A helical minibinder against a zinc-ribbon protein

The starting design was a 71-residue minibinder that met its target, a zinc-ribbon domain-containing protein from Sphingomonadaceae, with two helices and the loop between them. Every structure and binding outcome here was computed, and none was measured.

Target sequence: MARYVNGLKVPTAIFEAAAFHYDVKVSCRCGHTAVFAPHGLWWKFYRKGWHDNFFDARERFYCRMCWLAAKRKVRPIRVESVKQLIVVELPLPDERIWKRERKRFRG

Starting binder: MSKPAREVKDRFSELLEKYKKTQSYRAYVFQMDVYDDAEEAMDKAKSDKERRRIRDRAIREFERIIKEDQQ

Modelled complex:
């Protein structure tokens, strides 16, 4: 369920980010970040059957810089919605499934 | 860790290190998916034959991602 901050609707899940046209930023304690286009990221989570609220989503990422440095899966400290121009593009969802899930959200 | 599982982990690490400056983020995401899927499958595998199949598939996928990213 979306939250409101300073009167603005703020996504709390990857689906909501896609629906409200926010990108998804993932941040590691080491300072590394990645920003994902939201629909492809949602599609990855949907196909995997993963819960996509931002809190739980942290368990599905690990920092590649920490892996390169220490060969450890270090989970991000934050997943959040943002507006940015340069993002990681993942394969887009099946349009029929996206429309169905979007319709259910509005209804 | 089984020998096939160690081989997949070593190959993944080797590729990430070798291409860390030239490989796109998209390719890294796909390689991480391949590794994570292989790791999960290795945990569920009940025979060395199955573990070797999982290794071979993962290595083929790593190679495919490299070729597609370098085109």

On the binder's first helix, K9, F12 and L16 gathered around target W67, while L16 and the loop residue K20 reached target L68. The second helix did most of the rest. Its Y25, V29 and F30 lay against target V88, L90 and P91, respectively, and its Y28, M32 and Y35 against target R64, Y62 and W67. Alongside ran an acidic stripe, with binder D33 paired to target K44, D37 to target K48, and D36 and E39 to target K73.

The first variant changed K to E at position 9, Y to H at position 25 and Y to F at position 28, where the old side chains had touched target W67, V88 and R64. The prediction for this set was a probable impairment. The binder shifted, and although E9 still met target W67 and F28 lay against target H32, T33 and R64, H25 only grazed target T33. Losing the contact with target V88 may have mattered, but the mutations could not be judged separately.

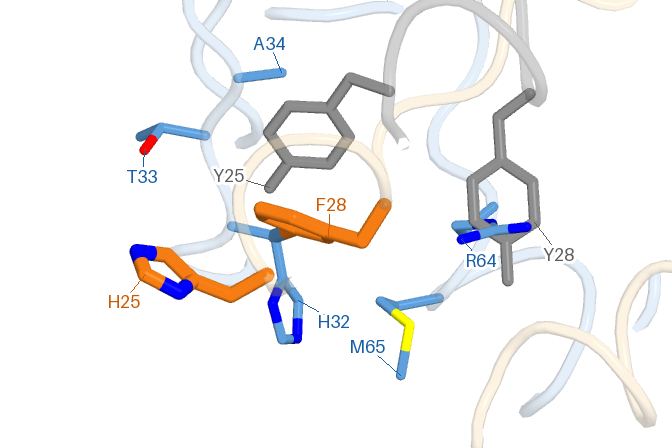
Y to F at position 28 and Y to H at position 25 near target H32, T33 and R64, with the old binder laid onto the new pose, old side chains gray, new ones orange and target residues blue. Only one of the repeated predictions is pictured each time, with dashes for its possible hydrogen bonds; the discussion ignores those that don't recur across predictions.

The next variant combined S to A at position 13, L to V at position 16 and E to K at position 39. S13 had brushed target W67 and K71, L16 had rested on target W67 and L68, and E39 had paired with target K73. With these mutations, the binder was expected to grip far more loosely than the working design. It could not be placed reliably. Turning a salt bridge into a meeting of like charges was an obvious suspect, though the shorter valine could also have contributed.

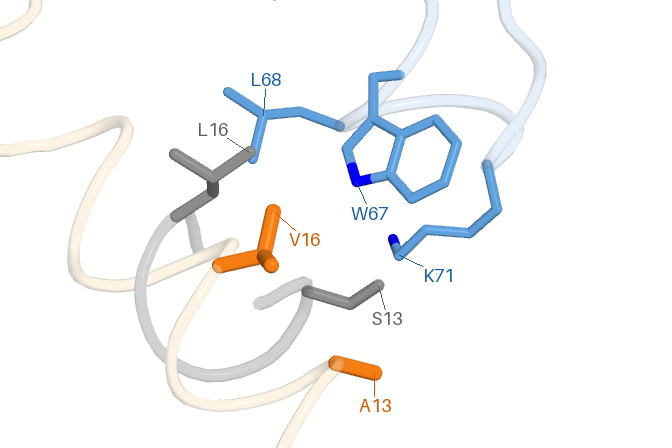
L to V at position 16 and S to A at position 13, laid onto the earlier pose beside target W67, L68 and K71.

Then came D to S at position 36, where the aspartate had hydrogen-bonded to target Y62 and formed a salt bridge with target K73. The serine form was predicted to bind far less tightly, and no dependable arrangement emerged. In this background, the charge and reach of the carboxylate apparently helped fix the second helix in place.

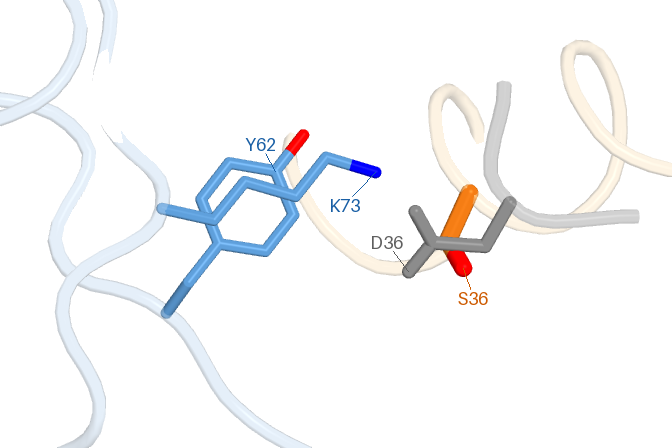
D to S at position 36, with target Y62 and K73.

One turn back along that helix, D to H at position 33 replaced the partner of target K44. What this did, in the model, was sharply reduce binding, leaving the binder's position uncertain. Histidine is bulkier and mostly neutral, so it probably could not stand in for an acid facing a lysine.

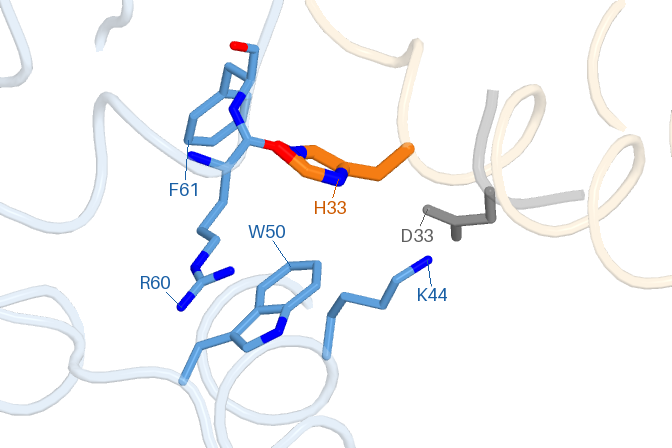
D to H at position 33, with target K44, W50, R60 and F61.

S to R at position 13 altered a residue in only glancing contact with target W67 and K71. The computed verdict was a probable large impairment, with no trustworthy complex. The serine's faint contacts explained little, but a long cation may have been crowded there or repelled by target K71.

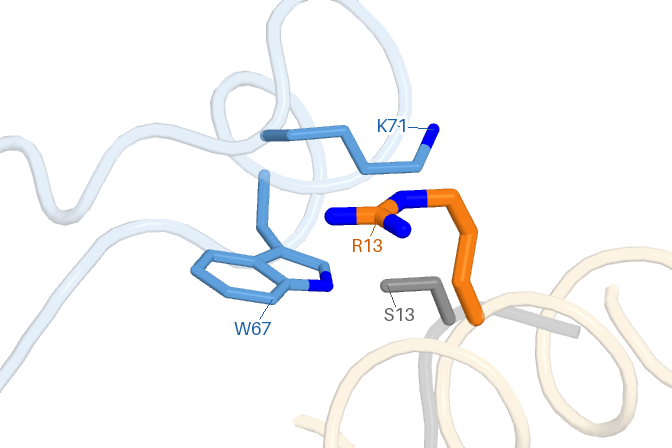
S to R at position 13, laid onto the earlier pose beside target W67 and K71.

M to A at position 32 shortened a side chain that had leaned on target Y62. Once it was made, the binder was predicted to hold on far more weakly than the working design, and its placement became unreliable. Alanine presumably left a hollow where methionine had covered the aromatic ring.

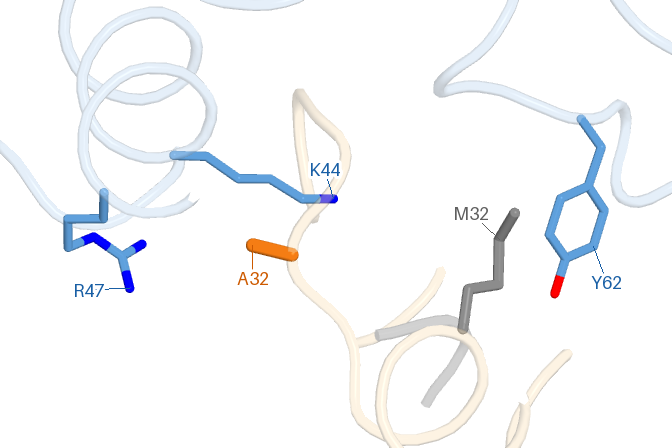
M to A at position 32, laid onto the earlier pose near target K44, R47 and Y62.

Another variant brought together E to T at position 17, V to I at position 29 and Y to F at position 35. E17 had skimmed target L68, V29 had met target L90, and Y35 had lain along target W67 and K73. This form was modelled as binding far less tightly, with no convincing fit. Isoleucine may have crowded a snug site, or threonine weakened the first helix, or the tyrosine hydroxyl been missed, but none was tested alone.

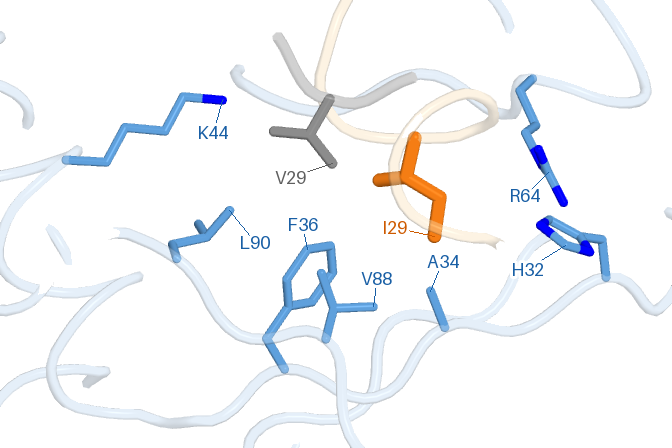
V to I at position 29, laid onto the earlier pose near target F36, V88 and L90.

R to N at position 26 changed a residue that had only just reached target E89 and P91. Its predicted effect was to boost binding greatly, and this became the working design. N26 hydrogen-bonded to the backbone of target E89. Binder Y25 gained a hydrogen bond to target H32 and contact with target A34, and binder F12 reached target Y62, while binder L16 and K20 let go of target L68. The gain plausibly came from seating the start of the second helix better against the target's strands and loop.

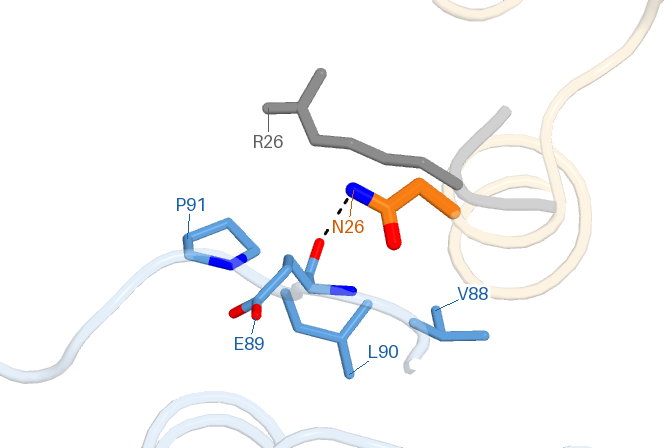
R to N at position 26, with target V88, E89, L90 and P91.

On that background came Y to A at position 25, D to K at position 37 and E to Y at position 39. Y25 had bonded to target H32 amid target A34, F36, R64 and V88, and the two acids had paired with target K48 and K73. The calculation pointed to a severe impairment and gave no credible binding mode. Emptying the tyrosine's site, reversing one charge and removing another could each have been costly.

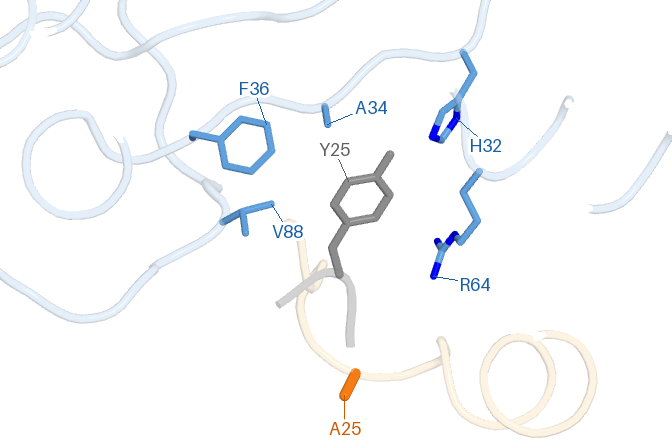
Y to A at position 25, laid onto the earlier pose among target H32, A34, F36, R64 and V88.

The following variant carried E to Y at position 17, Y to K at position 25 and F to W at position 30. E17 had been at the fringe of target L68, Y25 in the site by target H32 and R64, and F30 against target P91. So altered, the binder was expected to grip far more loosely than the working design, and it found no definite position. Lysine near target R64 may have been repelled, although the added aromatic bulk could not be excluded.

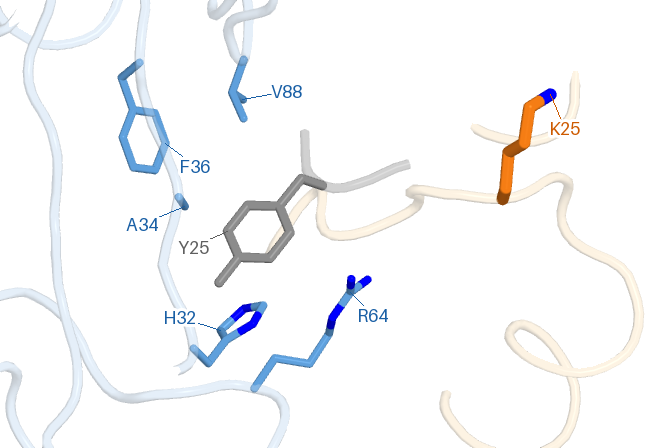
Y to K at position 25, laid onto the earlier pose among target H32, A34, F36, R64 and V88.

Next were Y to E at position 25, F to L at position 30 and D to S at position 36. These replaced the tyrosine bonded to target H32, the ring on target P91 and the acid engaging target Y62 and K73. This form was predicted to bind more tightly, and all three mutations were carried forward. E25 kept the hydrogen bond to target H32 and the contacts with target A34, R64 and V88. L30 touched target L90 and P91 only lightly, and S36 hydrogen-bonded to target K73. Binder Y28 traded a backbone hydrogen bond at target R64 for one at C63 and settled against target Y62. Binder K20 regained target L68, while binder F12 left target Y62.

An acid beside target R64 was a plausible source of the gain, though it was not isolated. The serine at binder position 36 had been very damaging alone in the starting design, so its cost evidently depended on the rest of the interface.

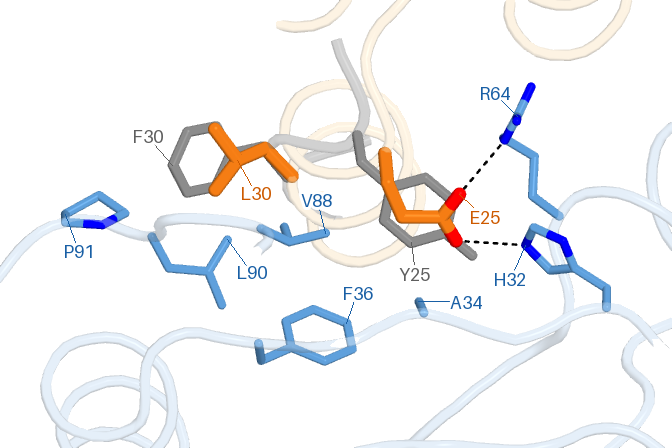
Y to E at position 25 and F to L at position 30, with target H32, R64, V88, L90 and P91.

A further variant made N to R at position 26, Q to M at position 31 and D to E at position 43. Only N26 had a steady contact, its hydrogen bond to the backbone of target E89. Together they strengthened predicted binding, giving a new working design. The restored arginine made that same bond, so asparagine was not essential for it. Binder Y28 gained target W67 and binder L30 closed onto target P91. M31 and E43 made no lasting contact with the target. Both favor helices more than the residues they replaced and may have helped indirectly, but the contacts did not identify a cause.

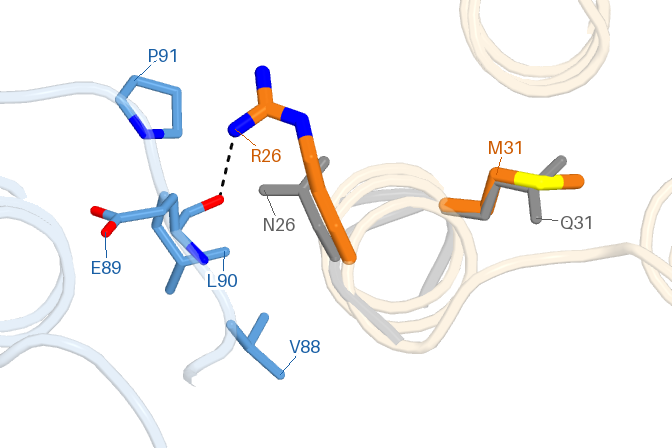
N to R at position 26 and Q to M at position 31, with target V88, E89, L90 and P91.

K to V at position 9 exchanged a side chain resting on target W67. The prediction was a probable wash, and the mutation was not kept. Valine still met the tryptophan, although binder S36 lost its hydrogen bond to target K73. The position seemed to need some nonpolar surface more than a charge.

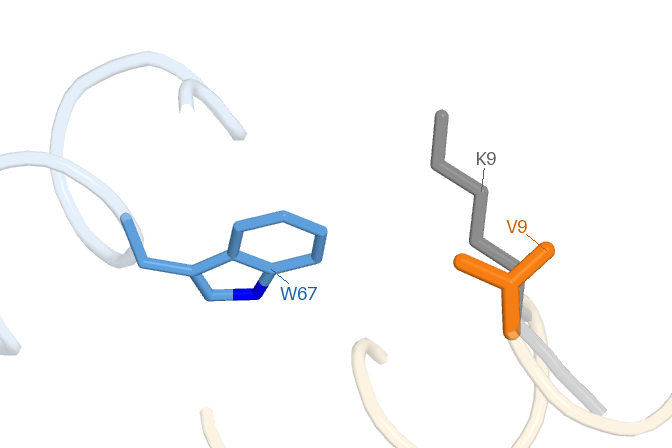
K to V at position 9, with target W67.

Q to M at position 23 changed a loop residue at the edge of target R64. With methionine there, the binder was expected to grip about as tightly as the working design, which stayed as it was. M23 remained just as peripheral, and contacts from binder E25 to target R64 and binder Y28 to target W67 loosened. Neither side chain at position 23 appeared to contribute much.

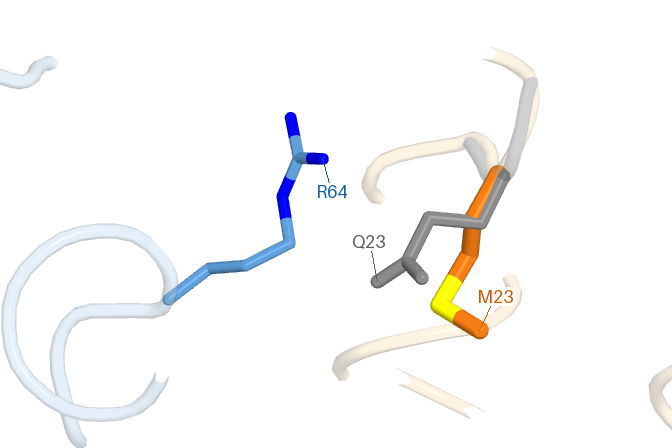
Q to M at position 23, with target R64.

E to R at position 25 replaced the glutamate that hydrogen-bonded to target H32, touched target A34 and V88, and by now formed a salt bridge with target R64. The arginine form was predicted to bind far less tightly and had no well-defined placement. This single mutation suggested that the site rejected a long positive side chain, in keeping with the earlier variant carrying lysine there.

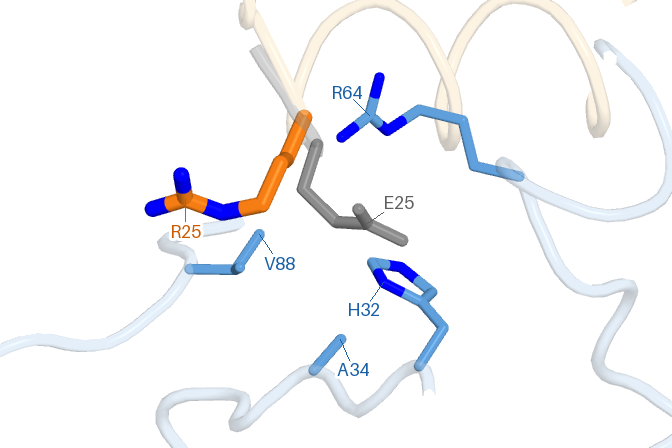
E to R at position 25, laid onto the earlier pose beside target H32, A34, R64 and V88.

S to F at position 13, Q to M at position 23 and E to D at position 25 were then made together. S13 had been lying against target K71, Q23 just within reach of target R64, and E25 bridging target H32 and R64. The result was a steep fall in computed binding, with no reliable model of the complex. Since the methionine had been harmless alone, the likelier causes were a phenylalanine too large for its space or an aspartate too short to reach its partners.

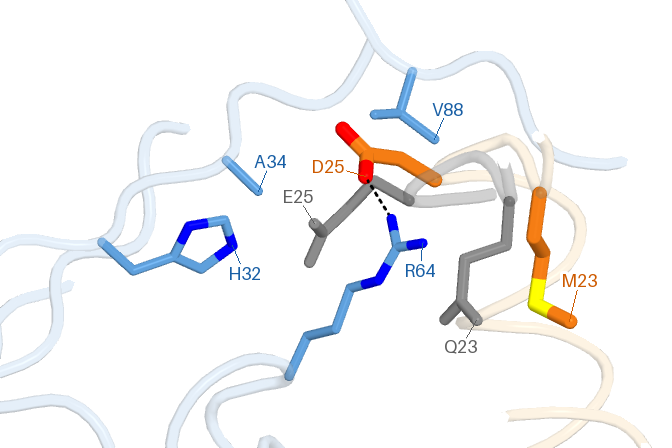
E to D at position 25 and Q to M at position 23, with target H32, A34, R64 and V88.

The best design overall was therefore the one that restored R26 and added M31 and E43. It differed from the start by Y to E at position 25, F to L at 30, Q to M at 31, D to S at 36 and D to E at 43. Its interface was modelled with confidence, and its predicted binding was far better than that of the starting design.

Final binder: MSKPAREVKDRFSELLEKYKKTQSERAYVLMMDVYSDAEEAMEKAKSDKERRRIRDRAIREFERIIKEDQQ

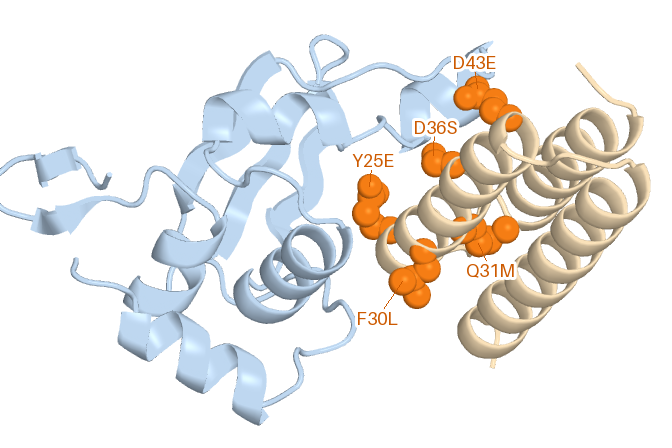
The whole final complex, with the target pale blue, the binder pale orange and the side chains that differ from the start as orange spheres.

What the predictions favored against this target was a helix with a nonpolar face bordered by acids. Binder Y28, M32 and Y35 covered the region around target Y62 and W67, with Y28 also bonding to the target backbone and binder K9 and F12 closing on the tryptophan from the first helix. Binder V29 and L30 supplied medium-sized hydrophobic groups for target F36, L90 and P91. Position 25 did best in designs with glutamate, which reached both target H32 and R64, and position 26 could bond to the backbone of target E89 as either asparagine or arginine. Acids at binder positions 33, 37 and 39 answered target K44, K48 and K73, though only the first was tested alone.

The predictions argued against positive charge at binder position 25, losing the acid at 33, trimming the methionine at 32 and placing a large residue at 13. Positions 9 and 23 each tolerated a nonpolar substitute, while serine at 36 was accepted only after other mutations had changed the interface around it.